The binder covered a patch on a peptidase from the Terrabacteria group made up of one face of a helix and several neighbouring loops, where charged side chains lie among small nonpolar ones.

Target sequence: MRMYLSSFRLGEHPDRLVALLGGVGGAGAGGVPIAVIANAIDDRPAEVRAACVGSEFVALRELGLRPTEVDLRTFFDRPHGEVAAVLARFPAVWVRGGNVFLLRDALARSGADGVLVDRLRRDAVVYGGYSAGACVLAPDLRGLERCDDADAVTEVYGRPVRWDGLGVLDHAVVPHVDSPDHPESALLAEVVADYRARGVPHRTLRDGQVLLVDGERTTVV

Starting design, a helical minibinder of 65 residues: SYLQEIYSLGNTRKQTNFLEDIVEAWKNFDLTPEELEKFVFKHGAPYFNDEQLTKIVKILVASKQ

Co-folded model of the target and the binder:
């Protein structure tokens, strides 16, 4: 498995994302194709959401990557082969932060959760993401409702909240810890305290830090 | 920092979400102060009054000087 899990945005080590993509055409004329998944912000007005997706594109293009949005809403309630065929064209994905519960439900309803987990375990994709895009890989999302509105799943998608994560990681990720420029840093410290009290396996990240997974090697930079 | 100053204006989750979104748009697009003001007033109006929206624009414009 190859993963680049940032606390906020690209973090301070974008060269490490490029290195994970090394040998996959990252030095090619067009750059490495990367699917941008931004369903964590499906609660935003359309024009605002488009600007946020554009911001991800700017950041990825500056690294020499070739972003395309894969909007999971277009695959809701469709045969999972459709999203599988689209995602198969991308050696990499970039999963935007936002509301982790919206993201989790969009992944389930599109079938992209099963597709991405299978491709990750077969080492067929490099998974990059930040904030909610990292958190969603945990076994269980409970505790994150302190920071992310779980009721948004019902308000935006008309569905009950899902509490299970993708289970790619055997631990939770708690971003934005000790990050005074992040507006919810204090709430994430409460999540850490809760996980410690309940014995929930977890890793914390400060903004700028990245959890790198390369095969069986896991490091924080 | 201007980030701590601007985020102090948000008391609800929707207000905080908007402030995060506008900070990132301001960093990543080459918006003029006029374009920033139009975007902030159009999309911030559901969450902030005009005095607050003016303050958001002022903080962001000052951050690039």
């Amino acid at each position: 498995m190859r993963m680049y899990l940032s606390s906020f945005r690209l973090g301070e080590h974008p060269d490490r994302l490029v290195a994970l993509l090394g040998g996959v055409g990252g030095a090619g004329a067009g750059g490495v194709p990367i699917a941008v998944i931004a369903n964590a912000i499906d609660d935003r007005p359309a024009e605002v959401r488009a600007a946020c997706v554009g911001s991800e594109f700017v950041a990825l293009r500056e690294l020499g990557l070739r972003p395309t949005e894969v909007d999971l809403r277009t695959f809701f309630d469709r045969p999972h082969g459709e999203v599988a065929a689209v995602l198969a064209r991308f050696p990499a994905v970039w999963v935007r932060g936002g509301n982790v519960f919206l993201l989790r439900d969009a992944l389930a309803r599109s079938g992209a959760d099963g597709v991405l987990v299978d491709r990750l375990r077969r080492d067929a994709v490099v998974y990059g993401g930040y904030s909610a895009g990292a958190c969603v890989l945990a076994p269980d999302l409970r505790g994150l409702e302190r920071c992310d509105d779980a009721d948004a799943v019902t308000e935006v998608y008309g569905r009950p909240v899902r509490w299970d994560g993708l289970g790619v990681l055997d631990h939770a990720v708690v971003p934005h810890v000790d990050s005074p420029d992040h507006p919810e840093s204090a709430l994430l410290a409460e999540v850490v305290a809760d996980y410690r009290a309940r014995g929930v396996p977890h890793r914390t990240l400060r903004d700028g830090q990245v959890l790198l997974v390369d095969g069986e090697r896991t490091t924080v930079v | 920092s201007y980030l701590q100053e601007i985020y102090s204006l948000g008391n609800t989750r929707k207000q905080t979400n908007f402030l995060e979104d506008i900070v990132e748009a301001w960093k990543n697009f080459d918006l003029t102060p006029e374009e920033l003001e139009k975007f902030v007033f159009k999309h911030g109006a559901p969450y902030f009054n005009d005095e607050q929206l003016t303050k958001i624009v002022k903080i962001l414009v000052a951050s690039k000087q």

Every structure and binding effect described here was computed, and none was measured at the bench. Each edit was made on the incumbent, the best design up to that point.

## Round 1: E20M

Binder E20, in helix 2, rested against target P183. According to the structural model, E20M greatly increased binding, and the variant became the incumbent. The methionine kept P183 and reached target F8 and H182 as well. Elsewhere, binder N28 picked up target V58, and binder R13 lost target D148. A flexible, nonpolar chain probably suited these rings better than a carboxylate did.

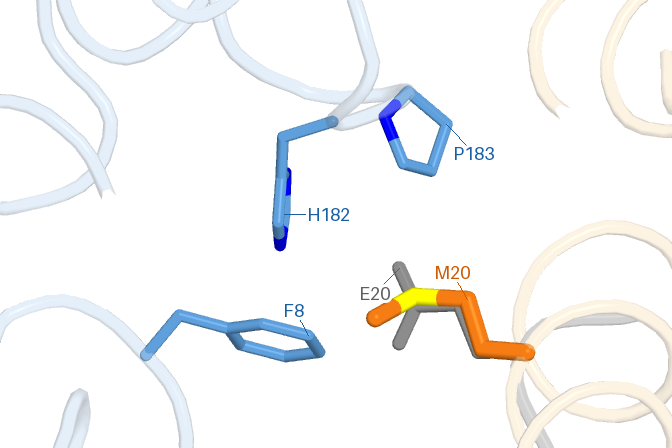
E20M beside target F8, H182 and P183, with the old side chain gray, the new one orange and target residues blue. Throughout, dashed lines are the polar contacts of just the one model drawn; a bond that most other predictions lack is treated as absent in the text.

## Round 2: M20D

M20D replaced the methionine lying against target F8, H182 and P183. Its predicted effect, relative to the incumbent, was to reduce binding sharply, so M20 stayed. The variant could not be placed reliably on the target. Aspartate presumably brought back the cost of shielding a charge from water while offering little nonpolar surface.

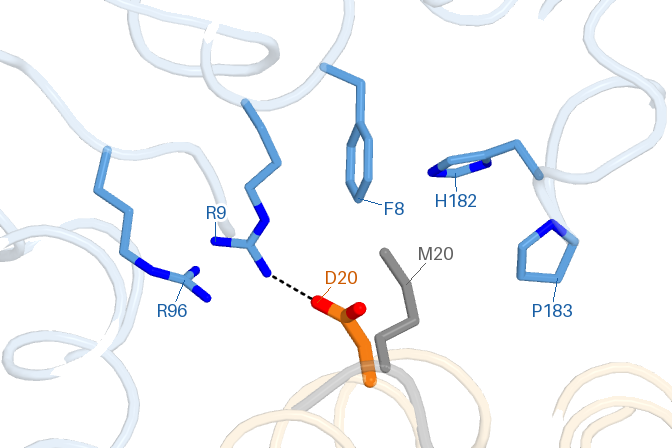
M20D with target F8, R9, R96, H182 and P183.

## Round 3: D21E

Binder D21 formed a salt bridge with target R44 and touched V48 and C52. Compared with the incumbent, D21E produced much looser predicted binding. Glutamate kept the bridge and C52 but lost V48. That modest change hardly explains so large a penalty, though the longer chain may have fitted poorly.

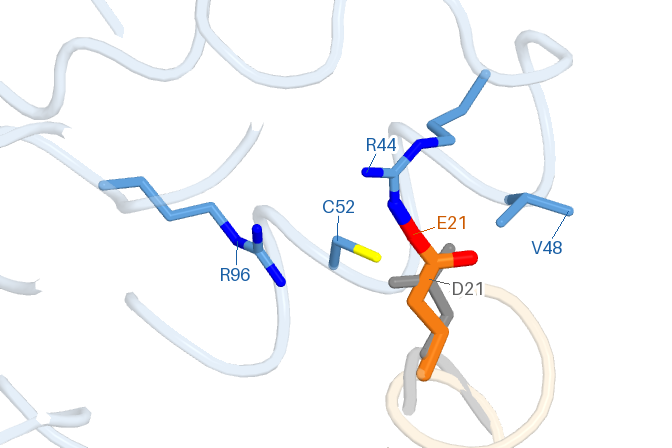
D21E with target R44, V48, C52 and R96.

## Round 4: K55E

K55E reversed a charge in binder helix 4, at a position with no lasting target contact. In the model, it left binding essentially unaffected and was not kept. The glutamate also stayed clear of the target, which probably explains the indifference.

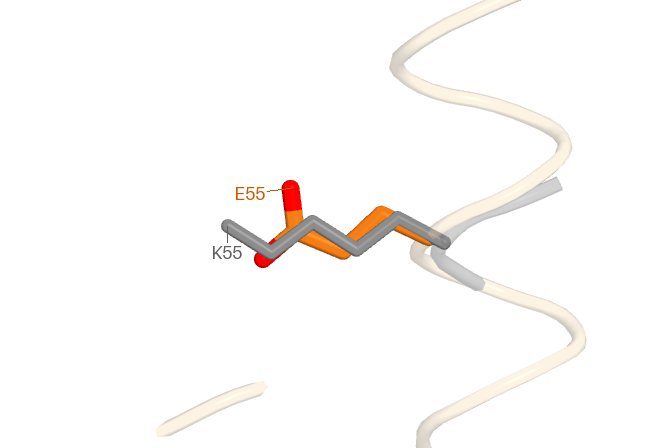
K55E, with no target residue near enough to draw.

## Round 5: D21Y

D21Y put an aromatic ring in place of the aspartate paired with target R44. What this did to predicted binding was reduce it severely, and D21 stayed. No dependable bound arrangement emerged. Taken with D21E, the result suggested a site that needs a short side chain, probably an acidic one.

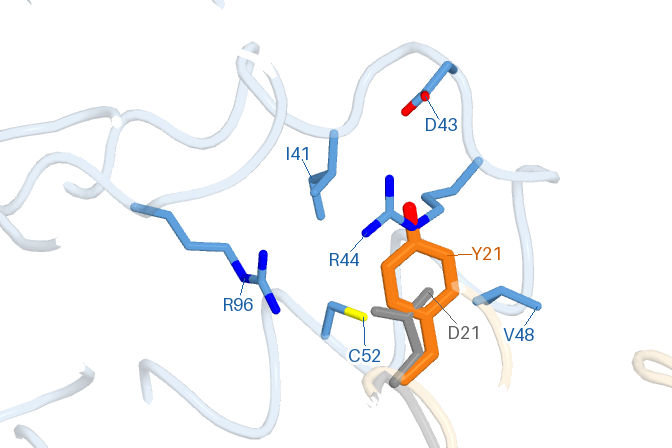
D21Y laid onto the earlier design's pose, with target residues including R44, V48, C52 and R96.

## Round 6: N28A

Binder N28, at the end of helix 2, leaned on target S55 and V58. Set against the incumbent, N28A produced tighter predicted binding and was carried forward with M20. Alanine still touched S55, while binder F29 took over the contact with V58. Trimming the polar amide may have let this end of the helix settle more comfortably.

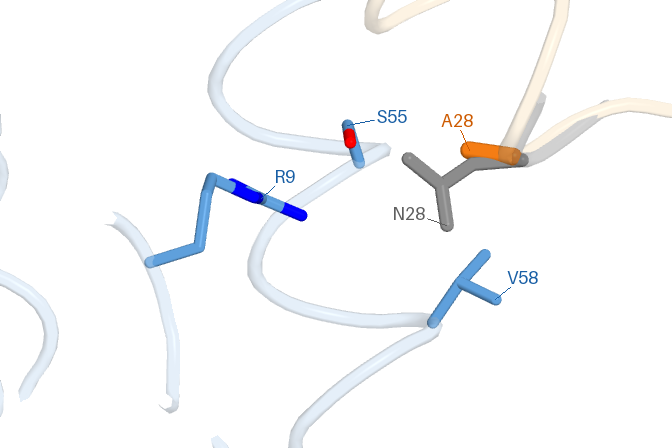
N28A with target R9, S55 and V58.

## Round 7: N11K

N11K added a positive charge at a binder loop position that made no persistent contact with the target. By the model's account, binding was about the same, and the incumbent stood. The lysine found no partner either.

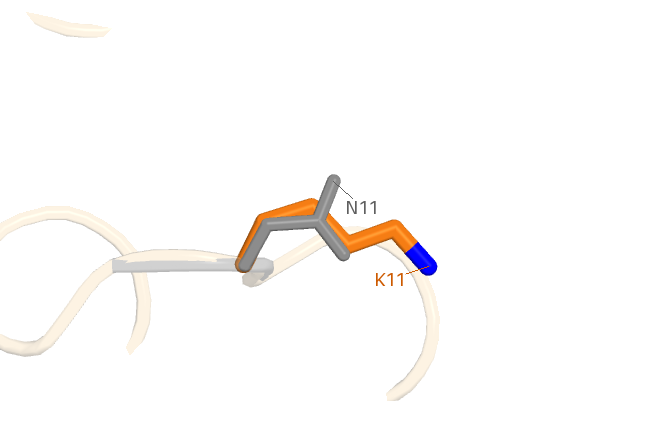
N11K, with no target residue within drawing distance.

## Round 8: H43Y

Binder H43, in helix 3, lay against target E47 and V48 and hydrogen-bonded to E47. H43Y did essentially nothing to predicted binding and was set aside. Tyrosine touched both residues without the hydrogen bond, suggesting that a ring here mattered more than that bond.

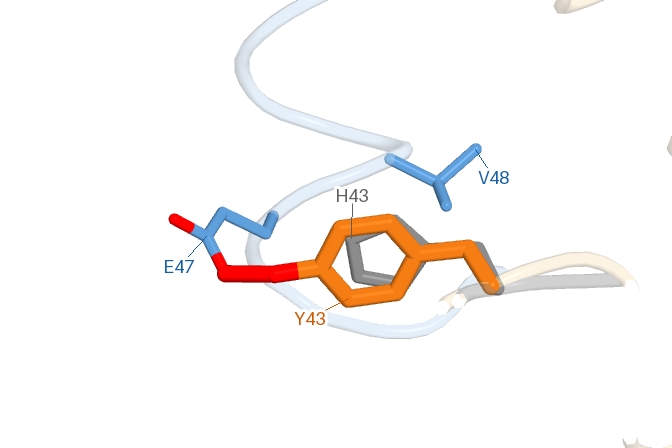
H43Y with target E47 and V48.

## Round 9: L3Y

Binder L3, in helix 1, touched target D181. Compared with the incumbent, L3Y gave equivalent computed binding, so leucine remained. Tyrosine met the same aspartate, its extra bulk apparently finding nothing more to cover.

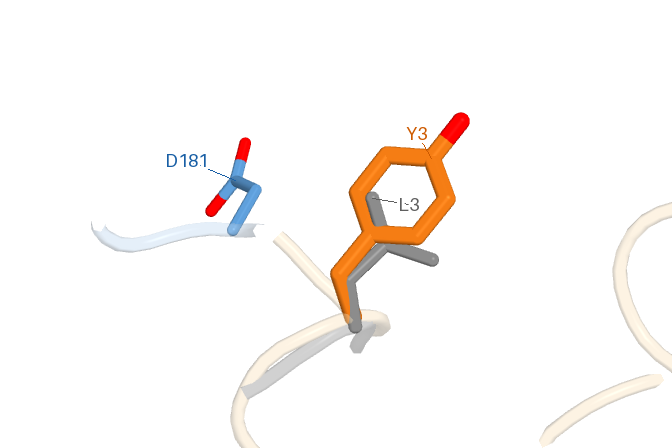
L3Y with target D181.

## Round 10: A62E

A62E placed an acid near the end of binder helix 4, where alanine had been outside the interface. The model showed no real change in binding, and the edit was dropped. The glutamate likewise did not engage the target.

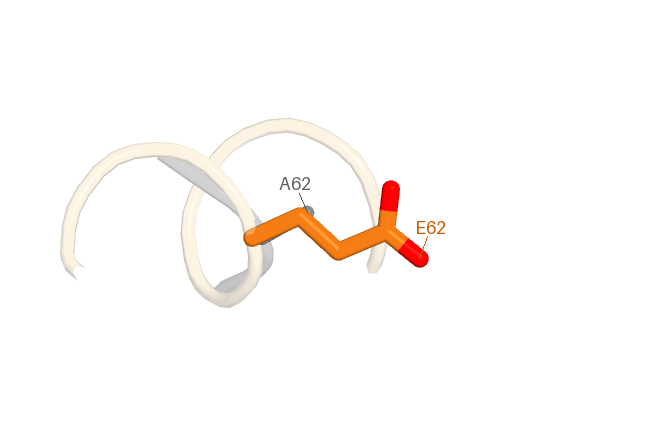
A62E, with no target residue close enough to show.

## Round 11: Q4R

Binder Q4 sat against target P180 and hydrogen-bonded to D181. The predicted effect of Q4R on binding was negligible, and glutamine stayed. Arginine kept P180 and formed a salt bridge with D181, while binder F29 lost target V58. An ion pair competing with water may be worth no more than the hydrogen bond it replaces.

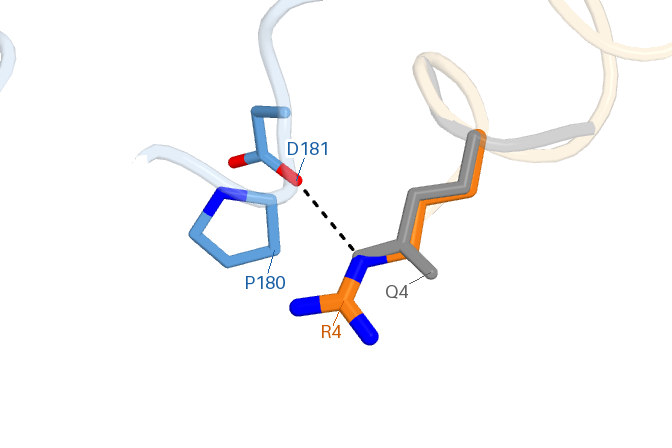
Q4R with target P180 and D181.

## Round 12: L3K

L3K exchanged the leucine beside target D181 for a basic residue. Predicted binding matched that of the incumbent, which was retained. Lysine touched D181 without forming a salt bridge. Binder F29 gained target S55, and binder E24 lost its close packing with target R9. With leucine, tyrosine and lysine faring alike, position 3 looked permissive.

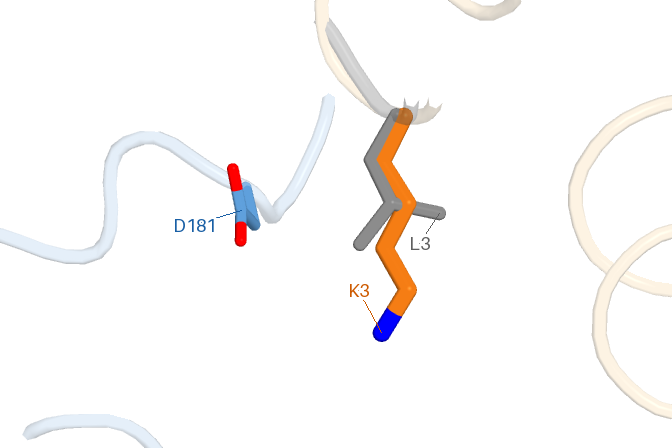
L3K with target D181.

## Round 13: M20F

M20F put a ring where methionine met target F8, H182 and P183. According to the model, it decreased binding, and M20 was kept. Phenylalanine held F8 and P183 but lost H182, and binder E24 no longer nestled against target R9. Nonpolar character alone seemed insufficient, perhaps because a rigid ring cannot follow this surface as methionine can.

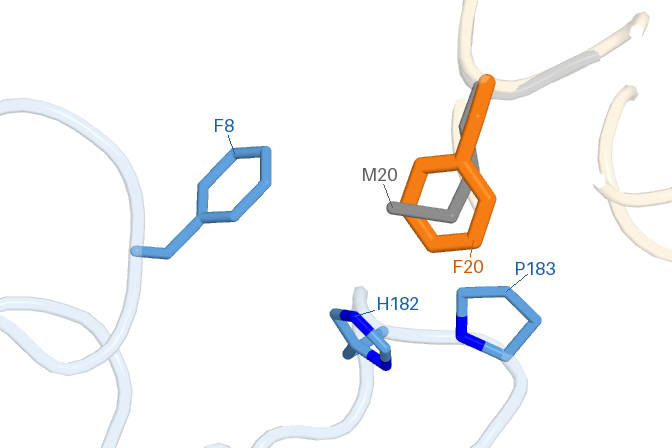
M20F with target F8, H182 and P183.

## Round 14: E24K

Binder E24, in helix 2, lay along target R9 and formed a salt bridge with it. What E24K did to modelled binding was reduce it greatly, so E24 remained. Lysine touched target R9 and S55, paired with E56 and hydrogen-bonded to Y130, but its charge came close to R9 and R96. Binder R13 also gained hydrogen bonds to the backbone of target E145 and R146, and binder D21 a bridge to target R96. Trading attraction for repulsion at the arginines probably outweighed all these gains.

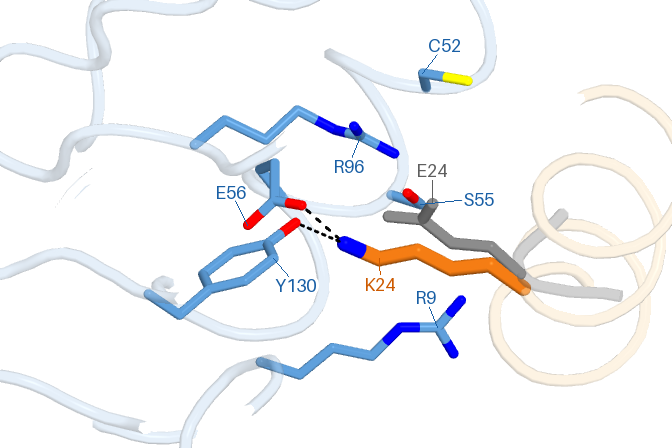
E24K with target residues including R9, E56, R96 and Y130.

## Round 15: F39W

Binder F39, in helix 3, covered target V48 and A51. Against the incumbent, F39W produced equivalent predicted binding and was not adopted. Tryptophan kept those contacts and added target E47, but phenylalanine apparently already covered the useful nonpolar surface.

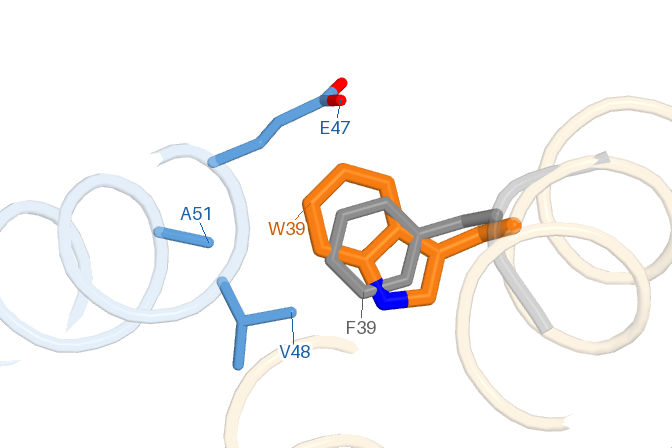
F39W with target E47, V48 and A51.

## Round 16: E24D

E24D shortened the acid paired with target R9. In the model, binding was essentially unaffected, and glutamate stayed. Aspartate bridged target R9 and R96 and hydrogen-bonded to S55, though it sat near the negative E56. Read alongside E24K, this suggested that charge mattered more than length at position 24.

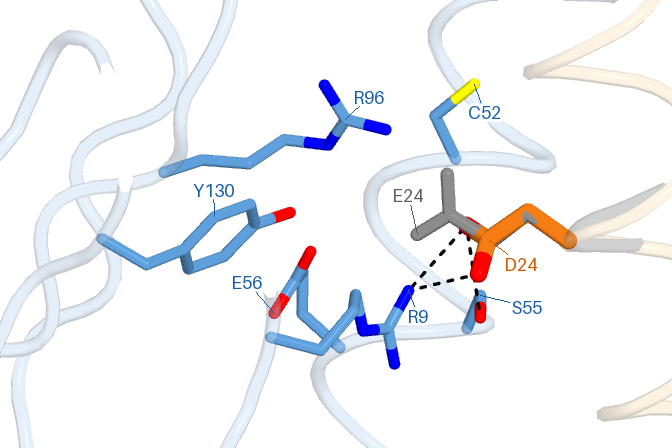
E24D with target residues including R9, S55, E56 and R96.

## Round 17: N17E

Binder N17, in helix 2, rested on target R44. N17E did next to nothing to predicted binding and was left out. Glutamate added a salt bridge with R44, and binder K14 paired with target D43. The new acid was itself close to D43, however, and that repulsion may have cancelled the benefit.

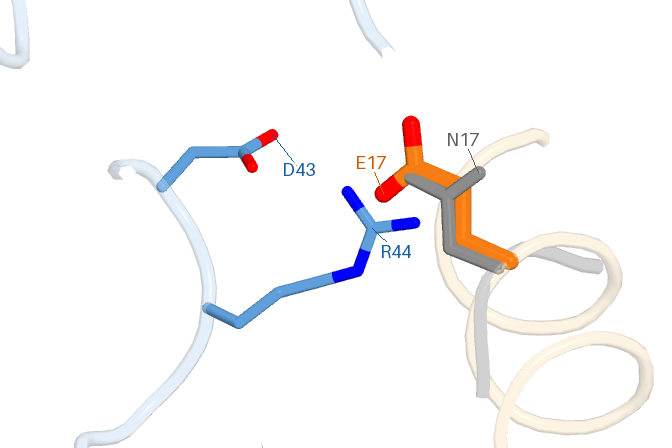
N17E with target D43 and R44.

## Round 18: A25I

Binder A25, in helix 2, had no consistent contact with the target. Compared with the incumbent, A25I produced tighter predicted binding and was kept. Isoleucine reached target A51 and C52, while binder F29 and F39 gave up A51. Binder E24 gained target C52, and binder F29 gained target S55. The branched chain probably filled a space against the target helix that alanine had left open.

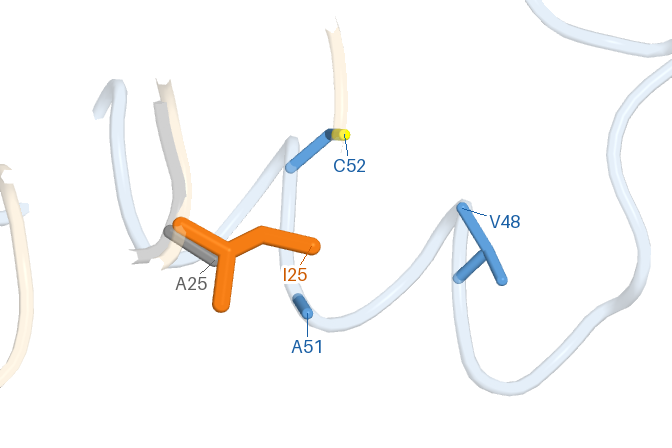
A25I with target V48, A51 and C52.

## What this target wants

The best design of the series combined E20M, A25I and N28A, and its predicted binding was far better than that of the start.

Final sequence: SYLQEIYSLGNTRKQTNFLMDIVEIWKAFDLTPEELEKFVFKHGAPYFNDEQLTKIVKILVASKQ

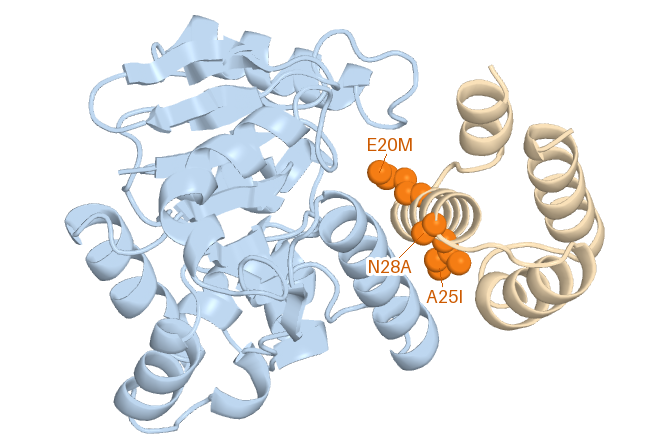
The final complex, with the target pale blue, the binder pale orange and side chains that differ from the start as orange spheres.

The predictions favor an interface carried by binder helix 2. They call for flexible, nonpolar methionine at position 20 against target F8, H182 and P183, a branched hydrophobe at 25 against target A51 and C52, and a small residue at 28 beside target S55. Acids are favored opposite the target's arginines: aspartate specifically at 21 for R44, and either aspartate or glutamate at 24 for R9 and R96.

Binder helices 1 and 3 add flanking contacts, around target D181 and target E47 and V48 respectively, and tolerated the replacements tried. Extra salt bridges from binder positions 4 and 17 brought no predicted gain, nor did charge changes away from the interface. The choices to avoid, on these predictions, are an acid or a phenyl ring at 20, a longer or bulkier side chain at 21, and a positive charge at 24.